Target, a DsbA family protein from Streptomyces: MSDSSPVRTDALVLDVWCELQCPDCRGALDDVRALRARYGDRLEPRLRHFPLEKHKHAFAAAQAAEEALEQGQGWAYVEAVLERVEELDRRGEPFLVEVARELGLDAEEFDTALIDGRHILTVDADQAEGKAIGVTGTPTYVVGGERLCGGKSQEGLRERIEGIVDRLLADGTA

Starting design, an 80-residue minibinder: SEEELDRLLTTFSEQEKGIFVHWAERGLYEDFKRMLEKRPEKLGASTENKVKFYQAVYDAIPDEYPEMKEIALEYLRAAQ

Predicted starting complex, target first:
């Protein structure tokens, strides 16, 4: 999944509110992959940070994901971290840097970004916006103004997202 | 360039000051100390450059955050 695609003015945005210590967000990766395969360039999944306070490394991981996104591998980075979430739990920031290196990212710039806190304010802003619109857990999807909570009630969730997206694309709404 | 290095060590944007405040408000002193130690190292700072950097960080932290200012001052004193 490439994160460096040209900007589309008519693509429907799917906000995916995630955090990288949440195991349920692994399912969000599957949903994003399936939805991109189904809708192609007509649907733009967008990672929105919602670090849960109970997870010690979630805020640092969100910053890491932002740097990976800036370097063009945001979704690949999120996937790699979530596949090994127990290593994040145990190792914290050293693991986040190791994943960046494994993906061939500019590890020196990655490390610098984390040291300087370059993405802190972006993560803060996402978290504040999530709270303001009623996000209380992850994953949470927002498309066409509709908010759909994942996690415990995931059955049929992808079908519900598809129904909303199909309707919006048929109406010409972006 | 030498002018760019001096600017990077002694001038902080409003965004950068906001990051210092973020750490201060949440008591994230270890993250702040790590930045104080590693940022000048990554820029290849001399002892003189480090003194300028720590002074500039001290000056950039609002007076409302005395514990953070004291941490910056400790690094400034140690570098002198």
């Amino acid at each position: 999944m490439s994160d460096s695609s040209p900007v589309r003015t008519d693509a429907l945005v799917l906000d995916v509110w995630c955090e990288l210590q949440c195991p349920d967000c692994r399912g969000a990766l599957d949903d994003v992959r399936a939805l991109r395969a189904r809708y192609g360039d007509r649907l733009e999944p967008r990672l929105r940070h919602f670090p849960l306070e109970k997870h010690k490394h979630a805020f640092a991981a969100a910053q890491a994901a932002e740097e990976a996104l800036e370097q063009g591998q945001g979704w690949a980075y999120v996937e790699a971290v979530l596949e090994r979430v127990e290593e994040l739990d145990r190792r914290g920031e050293p693991f986040l840097v190791e994943v960046a290196r494994e993906l061939g990212l500019d590890a020196e710039e990655f490390d610098t970004a984390l040291i300087d806190g370059r993405h802190i304010l972006t993560v803060d802003a996402d978290q504040a916006e999530g709270k303001a619109i009623g996000v209380t857990g992850t994953p949470t999807y927002v498309v066409g103004g509709e908010r759909l909570c994942g996690g415990k009630s995931q059955e049929g969730l992808r079908e519900r997202i598809e129904g909303i997206v199909d309707r919006l694309l048929a109406d010409g709404t972006a | 360039s030498e002018e760019e290095l001096d600017r990077l060590l002694t001038t902080f944007s409003e965004q950068e000051k906001g990051i210092f405040v973020h750490w201060a408000e949440r008591g994230l002193y270890e993250d702040f100390k790590r930045m104080l130690e590693k940022r000048p190292e990554k820029l290849g700072a001399s002892t003189e450059n480090k003194v300028k950097f720590y002074q500039a960080v001290y000056d950039a932290i609002p007076d409302e955050y005395p514990e953070m200012k004291e941490i910056a001052l400790e690094y400034l004193r140690a570098a002198q």

The site is largely helical. Binder helix 2 lies over target F59, G117, I120 and L121, a nonpolar patch flanked by D116 and D124. Binder helix 3 presents basic side chains to target E93, E108, D111 and D116, and also contacts T112 and I115. All structures and binding effects described here are computed, not measured. Substitutions are in the binder, and each mutant is compared with the parent sequence, the best design at that point.

## Mutant 1

The substitution is R to G at position 34, in helix 3, where the arginine forms a salt bridge with target E93. It is evaluated for its effect on binding, and the computed call is unfavorable. G34 makes no steady target contact, although binder I19 gains packing against target I120. Loss of the charge pair is the likely cost, and glycine may also weaken the helix. The parent sequence is retained.

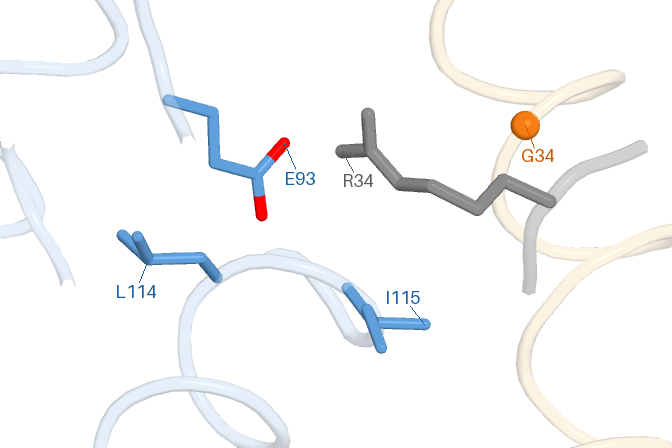
R to G at position 34 near target E93, L114 and I115, with the old side chain gray, the new one orange and target residues blue. Dashes in these pictures mark polar contacts in a single prediction; the text goes by what most predictions agree on, which may be fewer bonds.

## Mutant 2

Helix 3 receives R to F at position 39 and K to Q at position 42. R39 packs and pairs with target D116, while K42 forms salt bridges with target E108 and D111 and rests on T112 and I115. Against the parent sequence, this mutant is predicted to be a far poorer binder, and it is dropped. No reliable bound arrangement emerges, plausibly because two positive charges facing an acidic surface are gone.

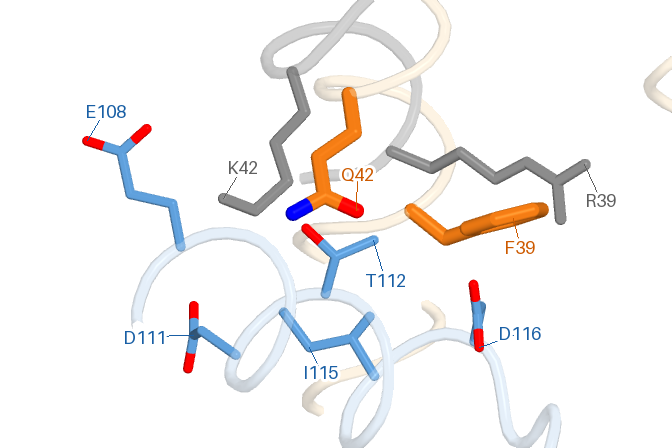
K to Q at position 42 and R to F at position 39, with target E108, D111, T112, I115 and D116.

## Mutant 3

This mutant combines G to E at position 18, R to N at position 39 and K to L at position 42. G18, in helix 2, only grazes target L121; R39 pairs with target D116, and K42 with E108 and D111. Predicted affinity falls sharply, and the parent sequence stands. The complex cannot be modelled with confidence. Removing two cations while adding a carboxylate probably suits this acidic site poorly, though the effects cannot be separated.

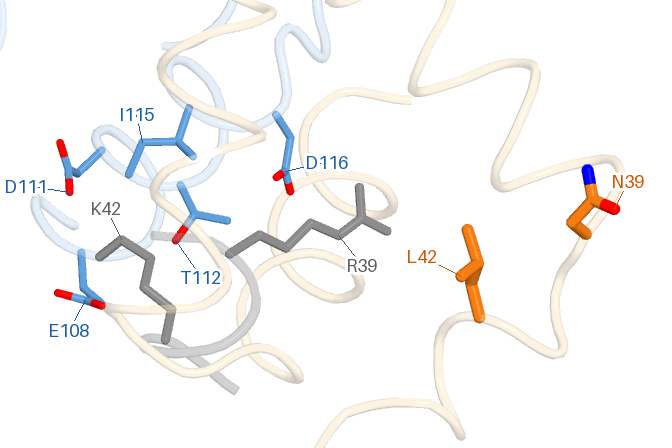
K to L at position 42 and R to N at position 39, overlaid on the parent pose, with target E108, D111, T112, I115 and D116.

## Mutant 4

The substitutions, both in helix 3, are M to F at position 35 and K to Y at position 42. M35 lightly brushes target I115 and D116, and K42 bridges target E108 and D111. The predicted effect on binding is strongly unfavorable, so neither is kept. The binder's placement is uncertain. Aromatic rings offer packing surface but no positive charge, so the missing salt bridges, the added bulk or both may be responsible.

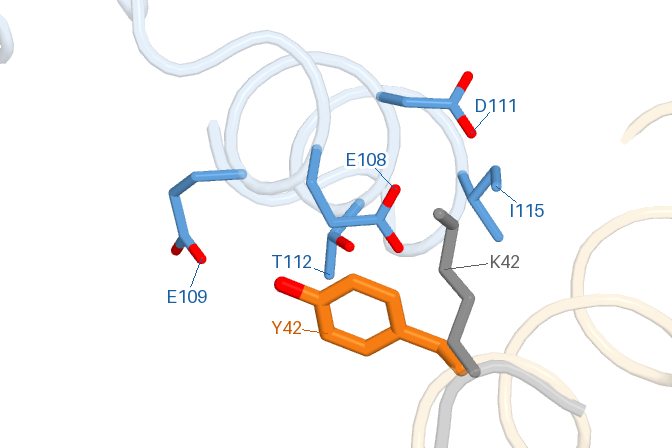
K to Y at position 42, overlaid on the parent pose, with target E108, E109, D111, T112 and I115.

## Mutant 5

Helix 3 takes M to V at position 35, R to N at position 39 and K to E at position 42. M35 sits at the edge of target I115 and D116, while R39 and K42 supply salt bridges to target D116, E108 and D111. The set is predicted to leave a much poorer binder than the parent sequence and is discarded. No dependable contacts can be assigned. Binder E42 would be expected to repel the carboxylates that lysine attracts, although the other substitutions may contribute.

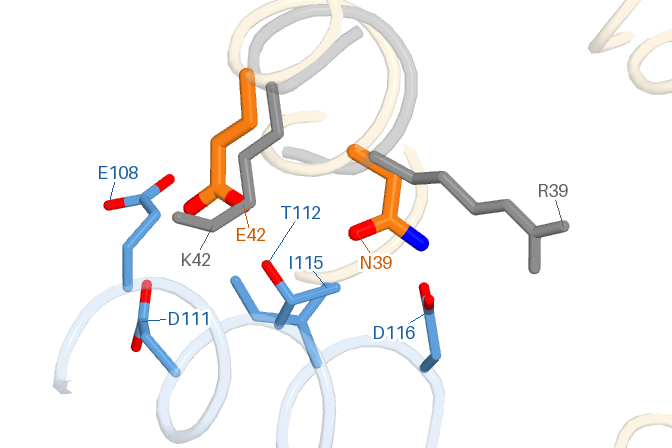
K to E at position 42 and R to N at position 39, overlaid on the parent pose, with target E108, D111, T112, I115 and D116.

## Mutant 6

The substitutions are W to S at position 23, K to W at position 38 and K to R at position 42. W23, in helix 2, lies against target D116 and I120; K38 rests on target I115, and K42 pairs with E108 and D111. Computed affinity drops steeply, and the parent sequence is retained. No trustworthy pose is found even though position 42 stays positive. Loss of the large ring at 23, a ring replacing the charge at 38, or arginine's different shape could each be the cause.

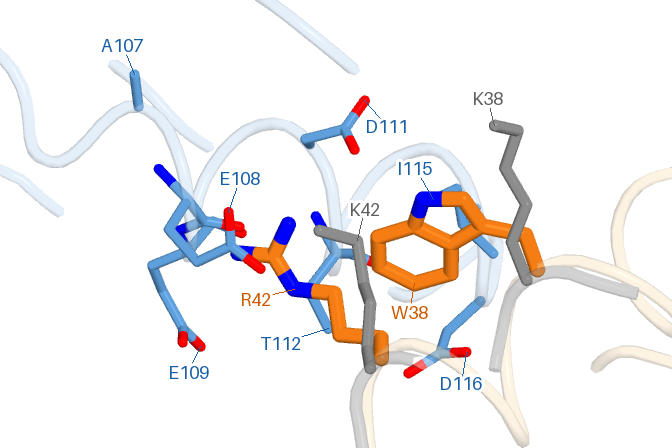
K to R at position 42 and K to W at position 38, overlaid on the parent pose, with target A107, E108, E109, D111, T112, I115 and D116.

## Mutant 7

This mutant pairs T to N at position 11 with I to V at position 19. T11 is a loop residue without steady target contact, and I19, in helix 2, touches target G117 and L121. Evaluated for binding, the pair receives a favorable prediction, and both substitutions enter the parent sequence. N11 remains off the interface, V19 contacts target G117 and I120, and binder Q15 now meets target L121. The shorter valine may let the helix settle better, but its effect is not isolated from that of N11.

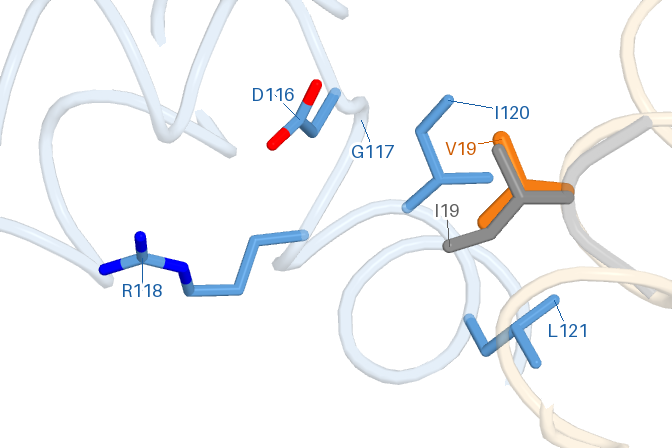
I to V at position 19, with target D116, G117, R118, I120 and L121.

## Mutant 8

The substitution is H to F at position 22, in helix 2. The histidine packs against target F59 and I120 and hydrogen-bonds to D124. The mutant is predicted to bind better than the parent sequence and replaces it. F22 contacts target F59, I120, L121 and D124. The hydrogen bond is lost, as are the packing of binder Q15 and V19 against target L121 and I120, respectively, and the salt bridge from binder R39 to target D116. A larger, nonpolar ring apparently suits this hydrophobic patch well enough to outweigh those losses.

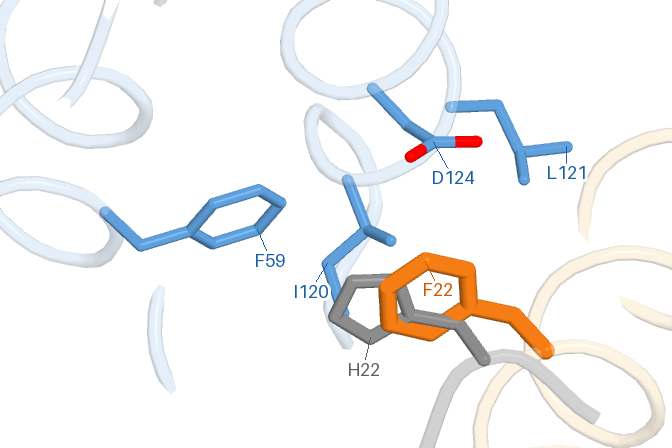
H to F at position 22, with target F59, I120, L121 and D124.

## Mutant 9

The substitutions are L to A at position 28, R to K at position 34 and N to Q at position 49. L28, in a loop, and N49, in helix 4, have no steady target contact. R34 pairs with target E93 and, in this parent, hydrogen-bonds to the backbone of target L114. Predicted affinity rises, and all three are carried forward. K34 keeps only the salt bridge, while A28 and Q49 stay off the interface. Binder W23 gains packing against target D116 relative to the parent, and binder F22 loses target L121. These contacts do not clearly explain the gain.

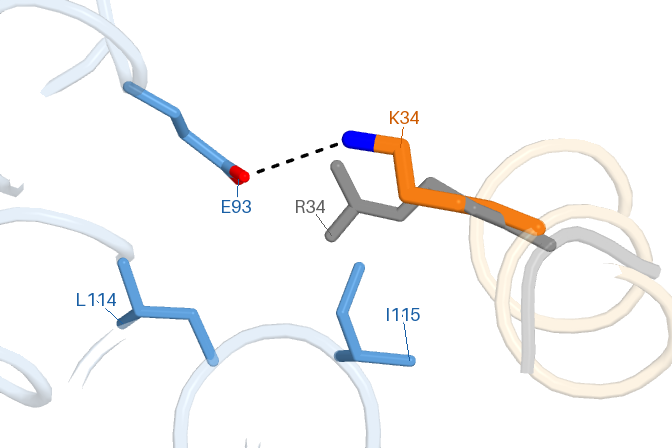
R to K at position 34, with target E93, L114 and I115.

## Mutant 10

The substitution is R to F at position 26, in helix 2, where the arginine forms a salt bridge with target D124. The computed call on binding is strongly unfavorable, and R26 stays. The mutant cannot be placed reliably on the target. Phenylalanine cannot form an ion pair, so this single substitution suggests that the link to D124 is an important anchor.

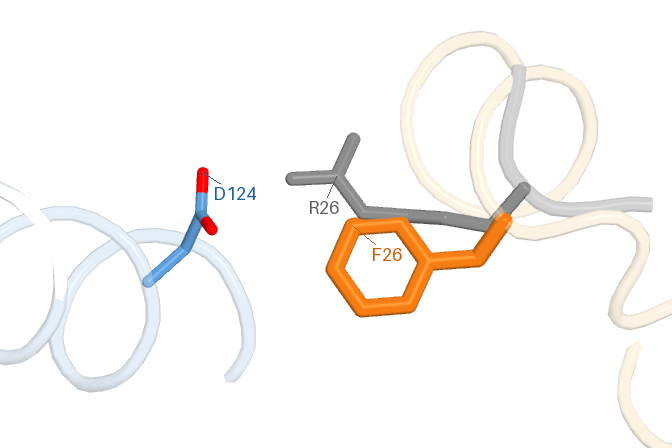
R to F at position 26, overlaid on the parent pose, with target D124.

## Mutant 11

The substitution is M to K at position 35, a helix 3 residue in marginal contact with target I115 and D116. It is predicted to leave a poorer binder than the parent sequence and is not adopted. K35 packs against target D116 and forms a salt bridge with it, while binder W23 loses its contact there. The lysine may compete with the tryptophan for a residue already served by binder R39, so an extra charge pair need not help.

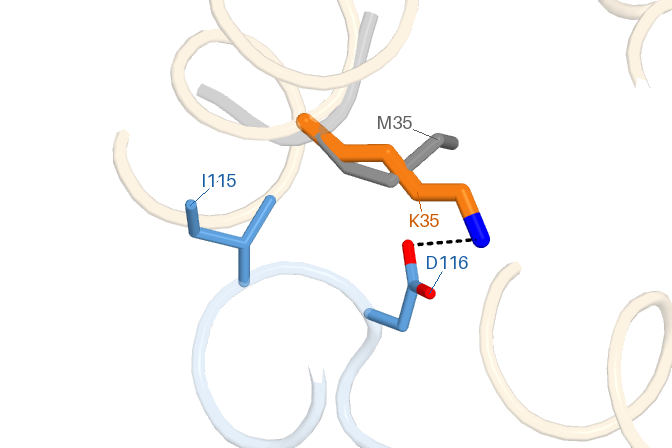
M to K at position 35, with target I115 and D116.

## Mutant 12

This mutant carries V to F at position 19 and K to Q at position 42. V19 sits against target G117; K42 pairs with target E108 and D111 and packs against D111 and T112. Modelled affinity falls far below that of the parent sequence, which is kept. The bound geometry is unresolved. Phenylalanine may crowd the close approach to G117, and neutral glutamine cannot replace the salt bridges; either could account for the result.

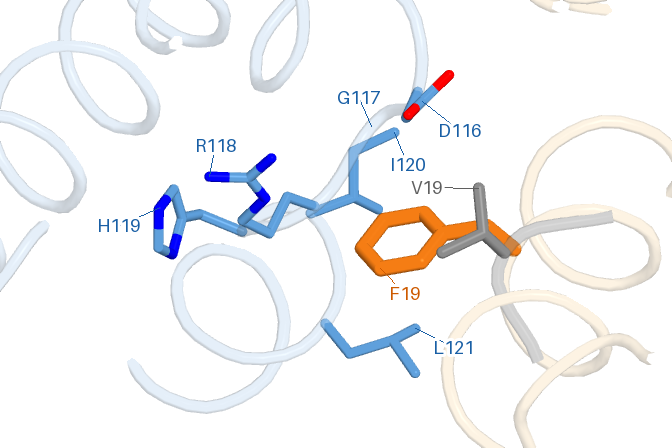
V to F at position 19, overlaid on the parent pose, with target D116, G117, R118, H119, I120 and L121.

## Mutant 13

The substitution is W to F at position 23, where the tryptophan spans target D116 and I120 from helix 2. Its predicted effect on binding is markedly unfavorable, and W23 is retained. The model is too uncertain to give new contacts. Aromatic character alone seems insufficient here, and the indole's greater reach or its polar NH may be needed.

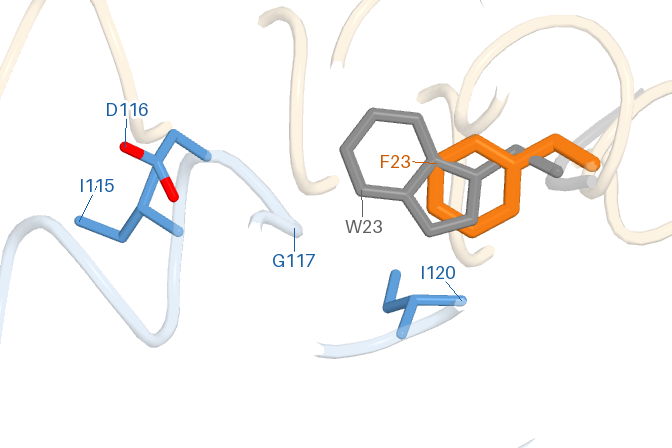
W to F at position 23, with target I115, D116, G117 and I120.

## Mutant 14

The substitution is F to M at position 22, whose ring contacts target F59, I120 and D124. Against the parent sequence, the mutant is expected to be a far poorer binder, so F22 remains. No convincing complex is obtained. Methionine is hydrophobic but flexible, and since both histidine and phenylalanine support a defined interface, a flat, rigid ring probably matters here.

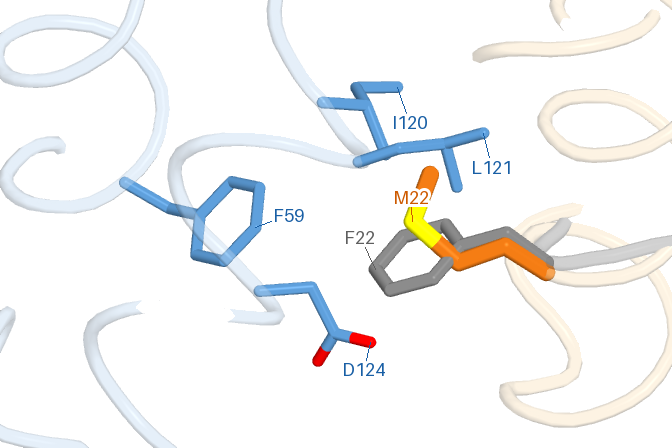
F to M at position 22, overlaid on the parent pose, with target F59, I120, L121 and D124.

## Mutant 15

The substitutions are V to A at position 19, R to Y at position 26 and K to F at position 42. V19 touches target G117, R26 pairs with target D124, and K42 with E108 and D111. Predicted affinity falls greatly, and none is kept. The binding mode is left in doubt. Losing salt bridges on both helices is a likely cause, consistent with mutant 10, and alanine may also reduce packing.

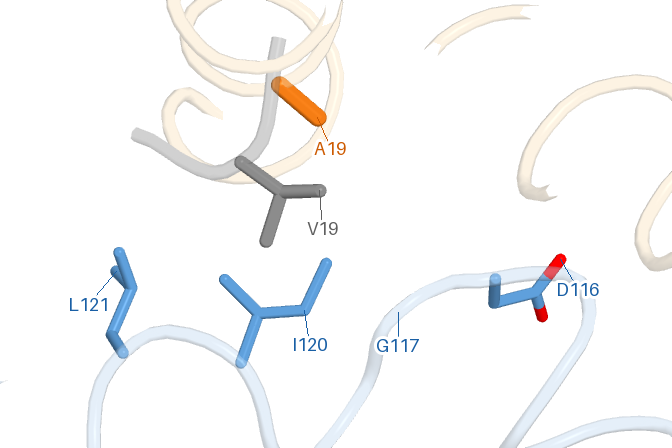
V to A at position 19, overlaid on the parent pose, with target D116, G117, I120 and L121.

## Final design and target preferences

The best design overall is mutant 9: SEEELDRLLTNFSEQEKGVFVFWAERGAYEDFKKMLEKRPEKLGASTEQKVKFYQAVYDAIPDEYPEMKEIALEYLRAAQ

It differs from the start by N11, V19, F22, A28, K34 and Q49. It is predicted to bind far better, and its interface is modelled with confidence.

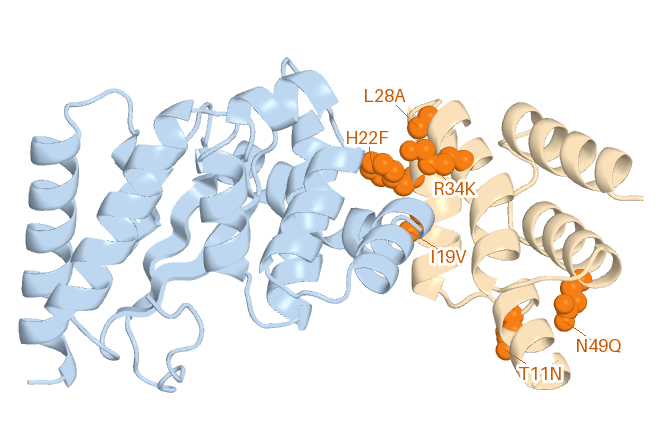
The final complex, with the target pale blue, the binder pale orange and side chains that differ from the start as orange spheres.

On binder helix 2, the predictions favor phenylalanine at 22 against target F59 and I120, tryptophan at 23 across target D116 and I120, and arginine at 26 paired with target D124. Single substitutions support all three choices. A compact valine at 19 fits over target G117, although it is never tested alone, and binder Q15 adds a hydrogen bond to the backbone of target R118.

On helix 3, they favor long, positive side chains: lysine or arginine at 34 for target E93, lysine at 38 against I115, arginine at 39 for D116, and lysine at 42 for E108 and D111. Every mutant that replaces K42 is predicted to bind far worse, but each carries other substitutions, as do those altering positions 38 and 39. The predictions argue against removing or reversing these charges, shrinking the ring at 23, replacing the ring at 22 with a flexible chain, or adding a lysine at 35 simply because a target carboxylate lies nearby.